Scientist: The target is a single-stranded DNA-binding protein from Synechococcales, and the site mixes exposed aromatic rings with small polar groups and charges of both signs. How does an antibody cover the rings without burying charges that have no partner?

The target sequence is: MTASITLVGRAATPLAAVFYESGSVRVTFAVTINRRRFGGPSEPFFLELWGKPAQRAHDEVQLGALIGVVGDLRMQDGKPWILVDRLEVLCAPCSDAAEVA

The starting Fv is: VH: EVQLQESGPSLVKPSQTLSLTCSVTGDSITDFDWSWIRKFPGNKLEYMGYIDYDGNTAYHPSLKSRISITRDTSKNQYYLQLNSVTTEDTATYYCARYNFHYWGQGTSVTVSS VL: DIVLTQSPATLSVTPGDSVSLSCRASQSVKNELHWYQQKSHESPRLLIKYASTRASGIPSRFSGSGSGTDFTLSINSVETEDFGMYFCQQILSSPVTFGGGTKLEIK

Modelled complex:
């Protein structure tokens, strides 16, 4: 009852990180897909990250950053969650996107 | 999809070393943290320890003197060694990704003469 | 080690009954408490994560509540496939620990 998903979106909430005594790390935050043709950003997808992707998100992802994720889409309490397998930071927050081009 | 599969002997003699392999597909073991858990005949679960994505380990204190968790990144496998086993180590052994959404099927190990 | 004490050890019920299973932690685990179901000859199945969030694919008859040291798994209208072992688990403190389990069996 899982589906694989690849999406590109913007970090829509601050990242919450938990560093366990074991040394493991968990990161959660939300991402939205820009749907300007349909009146702005979509409803958020909630991300749960562990391991290296979690550490990378903690170190590199700022609110508003453009990111790509690959993972398993799961419905949890009626909300879309992605258990993330891979994360890439594609661009820093939007207001400076033109400078990166 | 992430899949884990345990393999190894089903029978080990007392005082020997129990060696198990977890074969992982769908993930690179260098991206996540990986665990060993066992279930005793009385349905009691024990978390044994893990190996993190950098290769560092953490073990349950009661097992620290006897346990070793290692990996081979080229085979995408990680391993359990448990030294000096006794009949009290008879259990079903599971590998699992640390987030505990993904478990292997389990392998039954009996320690007996 | 954080000790998780589950009660009762065995719970005998008739299908259709509603039940509650308890897990008490020896110190606060905040919301880092998870519930698993394990049937004979199967791997543990995650039911509830972070005290109250149902995992994907888990029927709505399962729910979790509590925080800190006192946690409850509730099953409304038990079905025949629900019989088996139920474990709580904490991941806040090292080492990760499990409760002793509650066996849900047919009366």
């Amino acid at each position: 009852m899982t589906a694989s998903i690849t999406l590109v979106g913007r970090a829509a909430t601050p990242l919450a990180a938990v560093f366990y005594e074991s040394g493991s790390v968990r990161v959660t935050f939300a991402v939205t897909i820009n749907r300007r043709r349909f009146g702005g950003p979509s409803e958020p997808f909630f991300l749960e990250l562990w391991g290296k992707p979690a550490q990378r998100a903690h170190d590199e992802v700022q609110l508003g950053a453009l990111i790509g994720v690959v993972g398993d889409l799961r419905m949890q309490d009626g909300k879309p969650w992605i258990l993330v397998d891979r994360l890439e930071v594609l661009c820093a927050p939007c207001s400076d996107a033109a400078e990166v081009a | 999809e992430v899949q884990l599969q345990e393999s190894g002997p089903s029978l080990v003699k007392p005082s020997q070393t129990l060696s198990l392999t977890c074969s992982v597909t769908g993930d690179s073991i260098t991206d996540f943290d990986w665990s060993w858990i066992r279930k005793f005949p009385g349905n009691k679960l024990e978390y044994m320890g893990y190996i993190d994505y950098d290769g560092n380990t953490a073990y349950h204190p009661s097992l620290k003197s006897r346990i070793s968790i290692t990996r081979d990144t080229s085979k995408n496998q990680y391993y359990l060694q448990l030294n000096s086993v006794t009949t009290e180590d008879t259990a079903t052994y599971y590998c699992a990704r640390y987030n505990f959404h993904y478990w292997g099927q389990g392998t039954s190990v009996t320690v007996s003469s | 080690d954080i000790v998780l004490t589950q009660s009762p050890a065995t719970l005998s019920v008739t299908p259709g009954d509603s039940v509650s299973l308890s897990c008490r932690a020896s110190q606060s685990v905040k919301n880092e408490l998870h519930w698993y179901q394990q049937k004979s000859h199967e791997s543990p199945r995650l039911l509830i994560k972070y005290a109250s969030t149902r995992a994907s694919g888990i029927p709505s008859r399962f729910s979790g509540s509590g925080s800190g040291t006192d946690f409850t798994l509730s099953i409304n209208s038990v079905e025949t496939e629900d019989f088996g072992m139920y474990f709580c688990q904490q991941i806040l403190s090292s080492p990760v620990t499990f409760g002793g389990g509650t066996k849900l069996e047919i009366k």

Colleague: All structures and binding changes here are computational predictions, not observations. Numbering runs sequentially along each chain. Antibody residues carry HC for heavy chain or LC for light chain, and unlabelled residues are the target's.

Scientist: What about valine in place of HC Phe32, glutamine in place of HC Tyr53 and phenylalanine in place of LC Tyr50?

Colleague: That design ranks far lower than the start. Originally, HC Phe32 lies against Trp50, Pro53 and Asp85, HC Tyr53 covers Gly51 and Lys52, and LC Tyr50 hydrogen-bonds to Arg26 and Glu48. No reliable binding arrangement emerges afterwards, so the loss cannot be traced to one substitution.

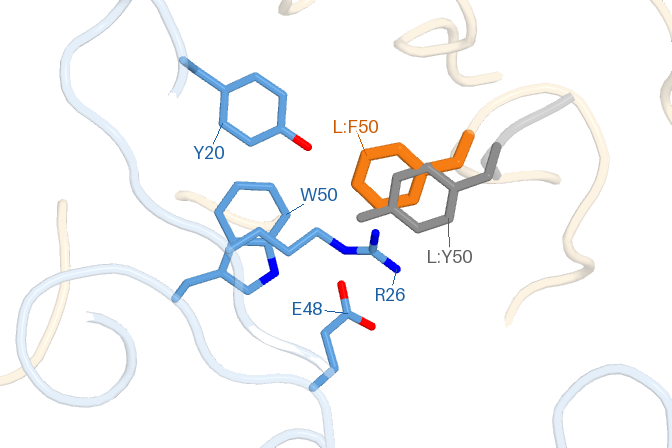
Phenylalanine in place of LC Tyr50 near Arg26 and Glu48, with the old side chain gray, the new one orange and target residues blue. These views use one predicted model apiece and draw its polar contacts as dashes; the description keeps to bonds found in a majority of the models.

Scientist: And phenylalanine in place of LC Tyr50 with aspartate in place of LC Ser93?

Colleague: The pair is predicted to be neutral. The ring still rests on Arg26 but loses both hydrogen bonds. The aspartate sits near the like-charged Glu21, and LC Ser94 loses its backbone bond to that residue. Why these losses cost so little is unclear.

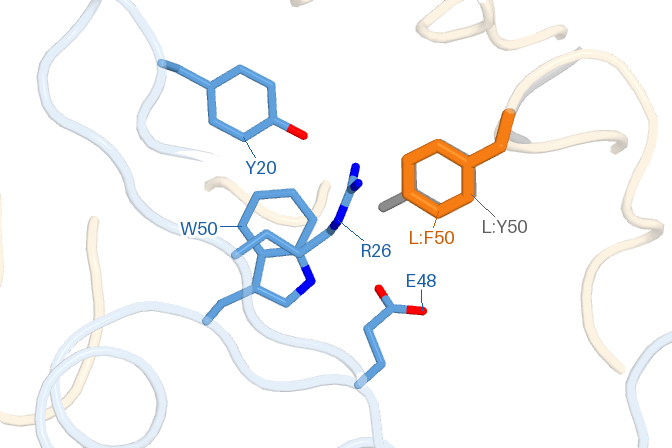
Phenylalanine in place of LC Tyr50, with Tyr20, Arg26, Glu48 and Trp50.

Scientist: How about phenylalanine in place of HC Tyr102 and methionine in place of LC Leu92?

Colleague: Computed binding holds steady. In CDR-H3, the phenylalanine gives up hydrogen bonds to Asp72 and Arg74 but stays against Leu83, so the ring may matter more than the hydroxyl. Methionine, like leucine, only grazes Tyr20 and Glu21.

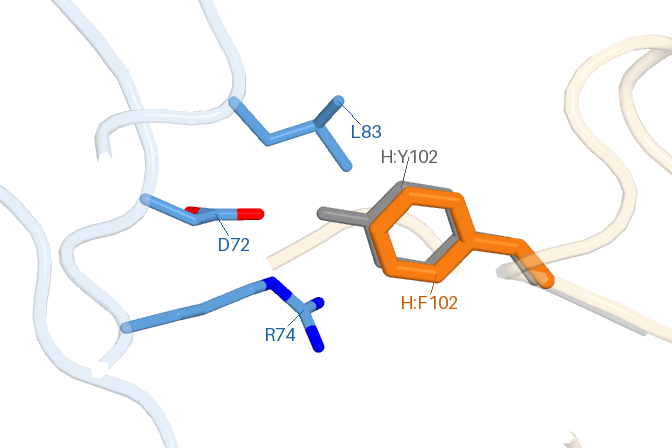
Phenylalanine in place of HC Tyr102, with Asp72, Arg74 and Leu83.

Scientist: What happens with tryptophan in place of LC Ser56 and tyrosine in place of LC Ser94?

Colleague: It ranks about level. Tryptophan touches Arg74, as serine does. Tyrosine keeps the Glu21 contacts, including the backbone bond, and also reaches Ser22. The extra bulk fits without evident benefit, so the starting design remains the current lead.

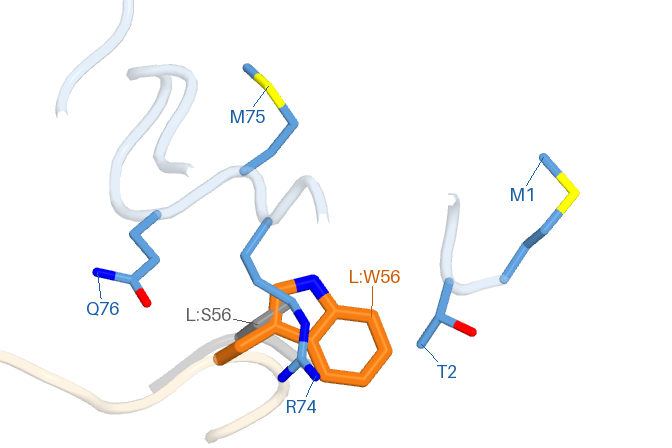
Tryptophan in place of LC Ser56, with Arg74, Met75 and Gln76.

Scientist: Take proline in place of HC Thr57, phenylalanine in place of HC Tyr98 and glycine in place of LC Leu92.

Colleague: Together they are predicted to be neutral. HC 57 has no lasting target contact either way, and LC 92 stays marginal. The CDR-H3 ring at HC 98 loses its hydrogen bond to Ser22 but still covers Ser24 and Trp50, suggesting that this hydroxyl is dispensable.

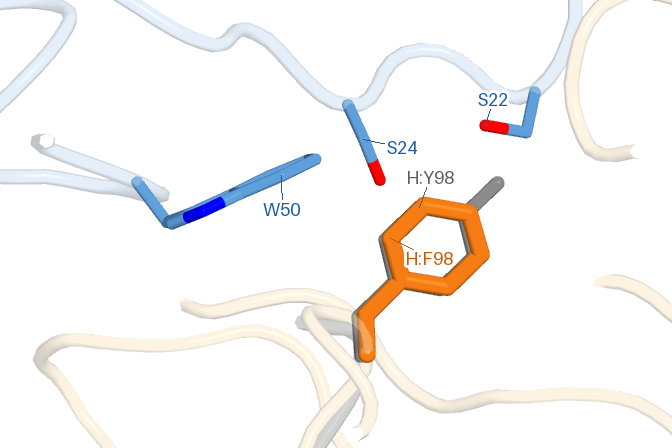
Phenylalanine in place of HC Tyr98, with Ser22, Ser24 and Trp50.

Scientist: And phenylalanine in place of HC Tyr98 with tyrosine in place of HC His101?

Colleague: Computed binding goes up, and this becomes the current lead. The histidine contacts only Leu83, whereas the longer tyrosine also lies against Glu48 and hydrogen-bonds to it. HC Phe98 covers Ser22, Ser24 and Trp50. LC Thr53, LC Ile91 and LC Leu92 gain contacts with Gln76, Trp50 and Tyr20, respectively. Since the phenylalanine also appears in a neutral design, the tyrosine is the likelier contributor, though it is not tested alone.

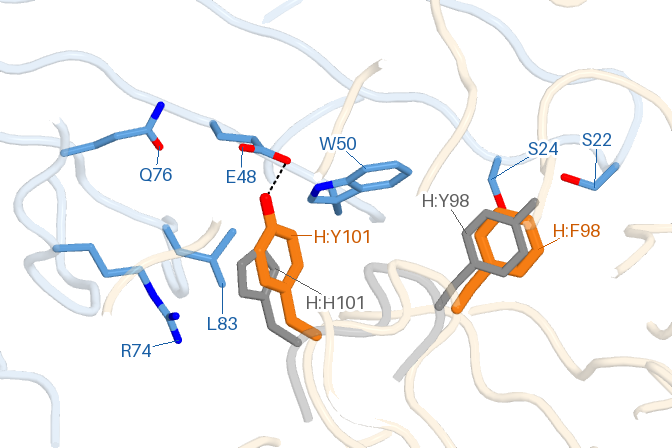
Tyrosine in place of HC His101 and phenylalanine in place of HC Tyr98, with Ser22, Glu48, Trp50 and Leu83.

Scientist: What about lysine in place of HC Tyr101 and glycine in place of LC Ser94?

Colleague: That ranks far below the current lead. It removes the ring spanning Glu48 and Leu83 and the serine side chain beside Glu21. Lysine could in principle pair with Glu48, but the predicted complex is too uncertain to show any new contacts.

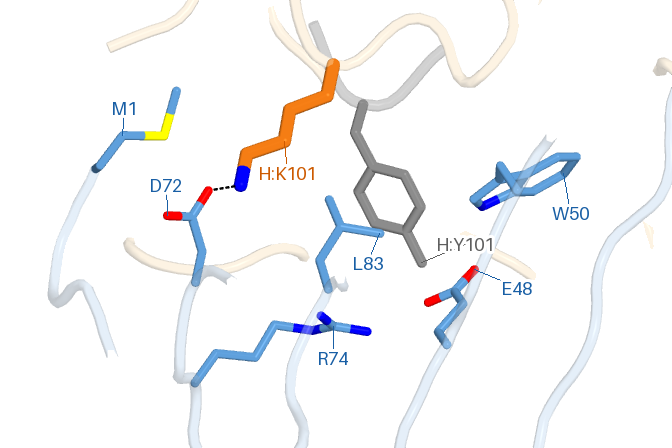
Lysine in place of HC Tyr101, with Glu48, Arg74 and Leu83.

Scientist: Consider phenylalanine in place of HC Asp33, tyrosine in place of HC Phe98 and phenylalanine in place of LC Tyr50.

Colleague: The set is predicted to be strongly deleterious. HC 33 trades a hydrogen bond to Ser24 for a bulky ring against Ser22, Gly23 and Ser24. HC Tyr98 bonds to Ser22 but leaves Trp50, and LC 50 again loses its hydrogen bonds. New bonds from HC Tyr53 to Gln55 and LC Ser94 to Ser22 do not compensate. The other two residues occur in better-ranked designs, so crowding at HC 33 is a plausible cause.

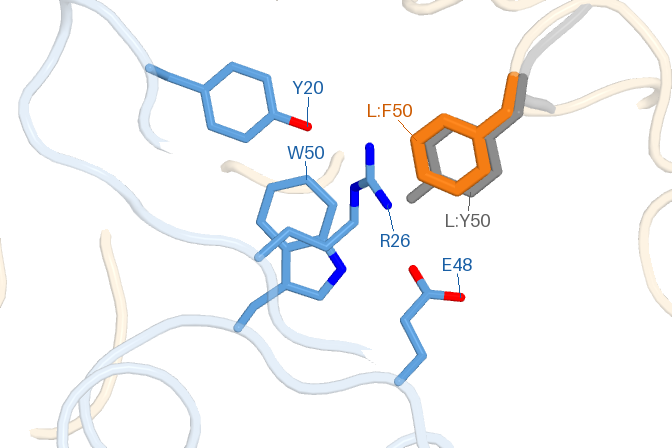
Phenylalanine in place of LC Tyr50, with Arg26, Glu48 and Trp50.

Scientist: How do aspartate in place of HC Asn99, arginine in place of HC Tyr101 and lysine in place of LC Ser93 fare?

Colleague: Computed binding goes down. Aspartate keeps the Trp50 contact, and lysine gains a salt bridge to Glu21. Arginine still touches Leu83, but loses Glu48 and brings positive charge near Arg74, where repulsion may hurt. Contacts with Pro53, Trp50 and Tyr20 also slip elsewhere.

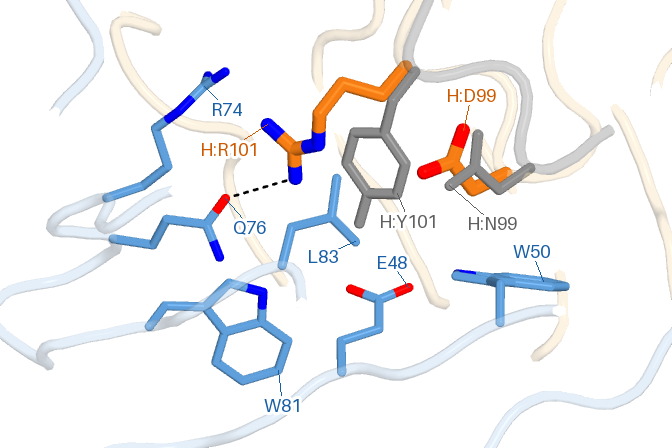
Arginine in place of HC Tyr101 and aspartate in place of HC Asn99, with Glu48, Trp50, Arg74 and Leu83.

Scientist: And arginine in place of HC Phe32, lysine in place of HC Asn56 and threonine in place of LC Ser52?

Colleague: The design ranks lower. In CDR-H1, arginine forms a salt bridge with Asp85 and bonds to its backbone, keeping Pro53 but leaving Trp50. The other two positions stay clear of the target. The contacts do not explain the drop well, although HC Arg97 already pairs with Asp85, so a second cation may add little.

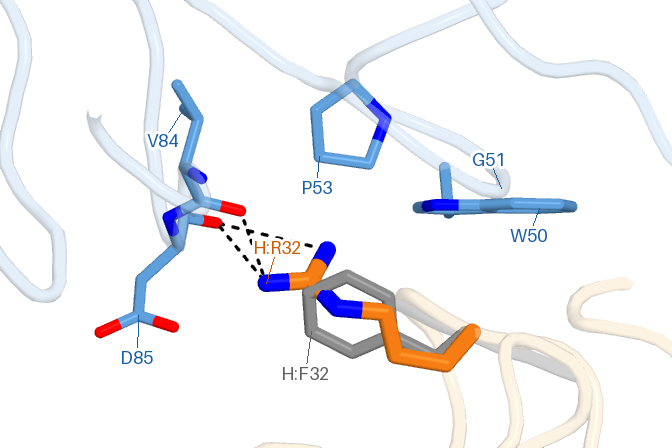
Arginine in place of HC Phe32, with Trp50, Pro53 and Asp85.

Scientist: What of leucine in place of HC Asp31, histidine in place of HC Phe98 and serine in place of LC Leu92?

Colleague: Computed binding goes down sharply. Leucine preserves the backbone bond to Lys52 and adds contact with it. The smaller, polar histidine loses Trp50 and only brushes Ser22 and Ser24, while serine lets go of Tyr20 and Glu21. HC Asp33 also loses its bond to Ser24. Weaker coverage of both target rings may account for the fall.

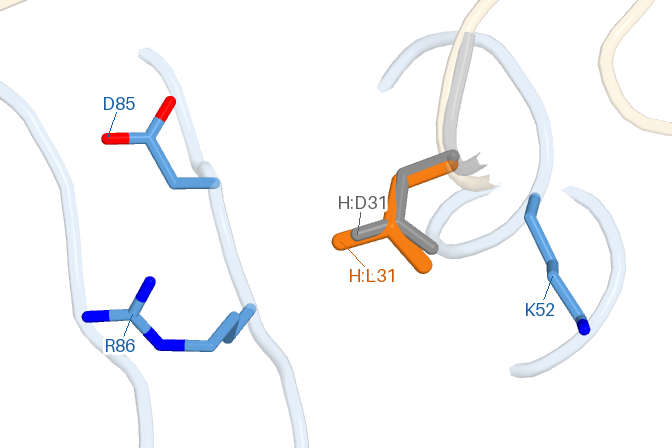
Leucine in place of HC Asp31, with Lys52, Asp85 and Arg86.

Scientist: Suppose we have lysine in place of HC Tyr101 and tyrosine in place of LC Ile91?

Colleague: This ranks much lower. The new tyrosine keeps Tyr20 and Trp50 and adds a backbone bond to Ser22. Lysine loses Glu48 and Leu83 and sits near Arg74, while neighbouring HC Tyr102 loses its hold on Arg74 and Leu83. Every design with a cation at HC 101 falls, suggesting a poor match, though other substitutions always accompany it.

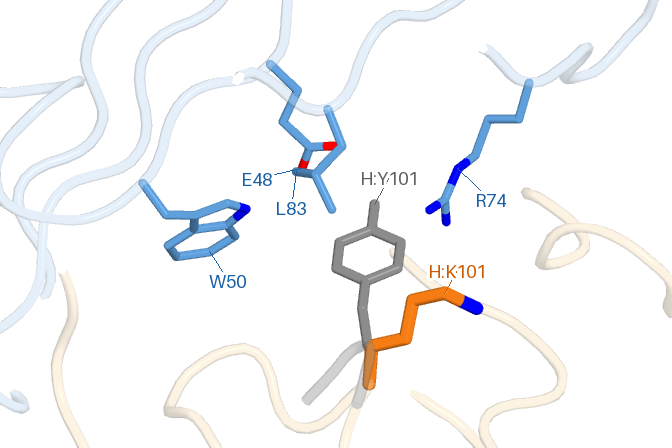
Lysine in place of HC Tyr101, with Glu48, Arg74 and Leu83.

Scientist: What about proline in place of HC Phe32, leucine in place of HC Tyr101 and proline in place of LC Leu92?

Colleague: They are predicted to be highly deleterious, and no dependable complex emerges. Two interface rings go, along with the hydroxyl that binds Glu48. The prolines might also distort CDR-H1 and CDR-L3, where LC Leu92 has a backbone bond to Glu21, but that is conjecture.

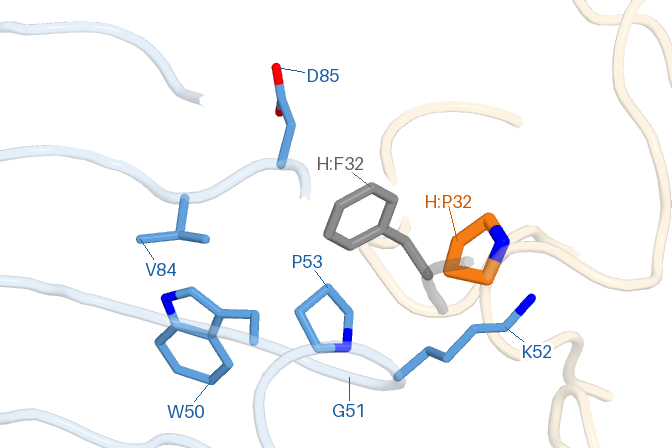
Proline in place of HC Phe32, with Trp50, Pro53 and Asp85.

Scientist: And glutamate in place of HC Asp54, tyrosine in place of HC Phe98 and aspartate in place of HC Asn99?

Colleague: The ranking is essentially unchanged. HC 54 stays away from the target, tyrosine regains the Ser22 bond while covering Ser24 and Trp50, and aspartate still touches Trp50. LC Leu92 loses Tyr20 and Glu21. Either ring seems acceptable at HC 98, and the tolerated aspartate points further toward HC Arg101 as the earlier problem.

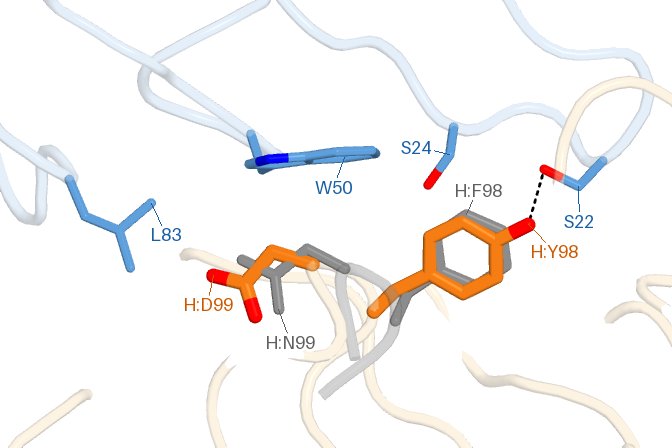
Tyrosine in place of HC Phe98 and aspartate in place of HC Asn99, with Ser22, Ser24 and Trp50.

Scientist: How about histidine in place of HC Ala58 and glycine in place of HC Asn99?

Colleague: The pair is predicted to be beneficial and joins the current lead. From CDR-H2, histidine reaches the Ser22 backbone with a hydrogen bond, where alanine has no stable contact. Glycine nearly gives up Trp50, and LC Leu92 loses Tyr20. The gain could come from the new bond or from a less constrained CDR-H3.

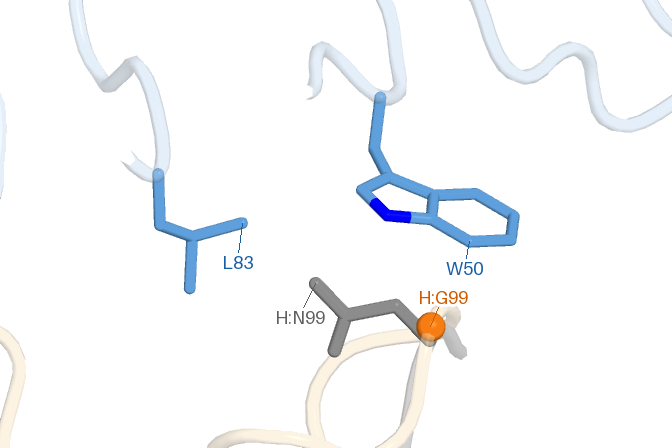
Glycine in place of HC Asn99, with Trp50 and Leu83.

Scientist: What follows from leucine in place of HC Tyr53 and proline in place of LC Glu32?

Colleague: Computed binding goes down steeply. Leucine still covers Gly51 and Lys52. Proline touches Tyr20 but cannot make the glutamate's hydrogen bond to it or its salt bridge with Arg26. LC Ser94 also loses Glu21, and a new salt bridge from HC Asp31 to Lys52 does not rescue the design. The missing CDR-L1 carboxylate is a likely cause, though the leucine may contribute.

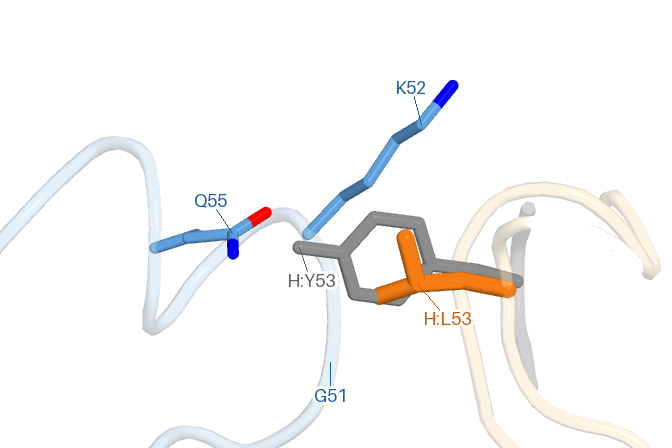
Leucine in place of HC Tyr53, with Gly51, Lys52 and Gln55.

Scientist: And glutamine in place of HC Phe32, tryptophan in place of HC Phe98 and glycine in place of LC Ser93?

Colleague: This ranks higher and becomes the current lead. Glutamine exchanges the ring's contacts for hydrogen bonds to the backbone of Val84 and Asp85. Tryptophan covers Ser22, Ser24 and Trp50 and hydrogen-bonds to Ser24, while glycine, like serine, hardly meets Glu21. HC Tyr50 gains a bond to the Ser24 backbone, as HC Asp33 and LC Leu92 lose theirs to Ser24 and Glu21. Both HC substitutions plausibly help, but their shares are unknown.

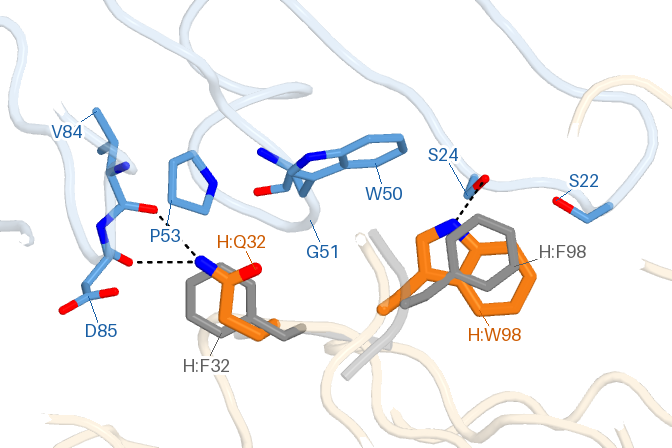
Glutamine in place of HC Phe32 and tryptophan in place of HC Phe98, with Ser24, Trp50, Val84 and Asp85.

Scientist: Which design is best overall?

Colleague: That one, which ranks far higher than the start and has a confidently predicted interface. It carries HC Gln32, HC His58, HC Trp98, HC Gly99, HC Tyr101 and LC Gly93, although the histidine's bond to Ser22 is no longer evident.

Its sequence is: VH: EVQLQESGPSLVKPSQTLSLTCSVTGDSITDQDWSWIRKFPGNKLEYMGYIDYDGNTHYHPSLKSRISITRDTSKNQYYLQLNSVTTEDTATYYCARWGFYYWGQGTSVTVSS VL: DIVLTQSPATLSVTPGDSVSLSCRASQSVKNELHWYQQKSHESPRLLIKYASTRASGIPSRFSGSGSGTDFTLSINSVETEDFGMYFCQQILGSPVTFGGGTKLEIK

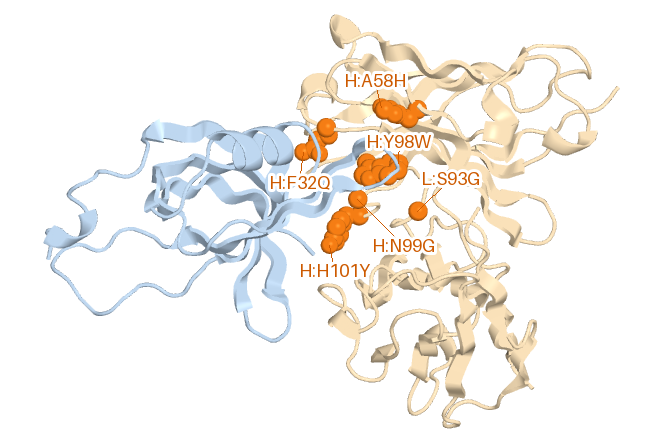
The whole final complex, with the target pale blue, the antibody pale orange and side chains that differ from the start as orange spheres.

Scientist: So what does this target want from a binder?

Colleague: The predictions favor a large aromatic at HC 98 over Ser24 and Trp50, tyrosine at HC 101 spanning Glu48, Trp81 and Leu83, and a ring at HC 102 against Leu83. At HC 32, the best design uses a neutral amide to engage the target's backbone. It retains salt bridges from LC Glu32 to Arg26, LC Lys49 to Glu48, LC Arg54 to Asp77 and HC Arg97 to Asp85, though most are never varied.

With the caution that substitutions always come in groups, the predictions argue against cations at HC 101, histidine at HC 98, bulk at HC 33, and proline at HC 32 or LC 32. They favor keeping Tyr20 and Trp50 covered, with polar groups placed where a partner is within reach.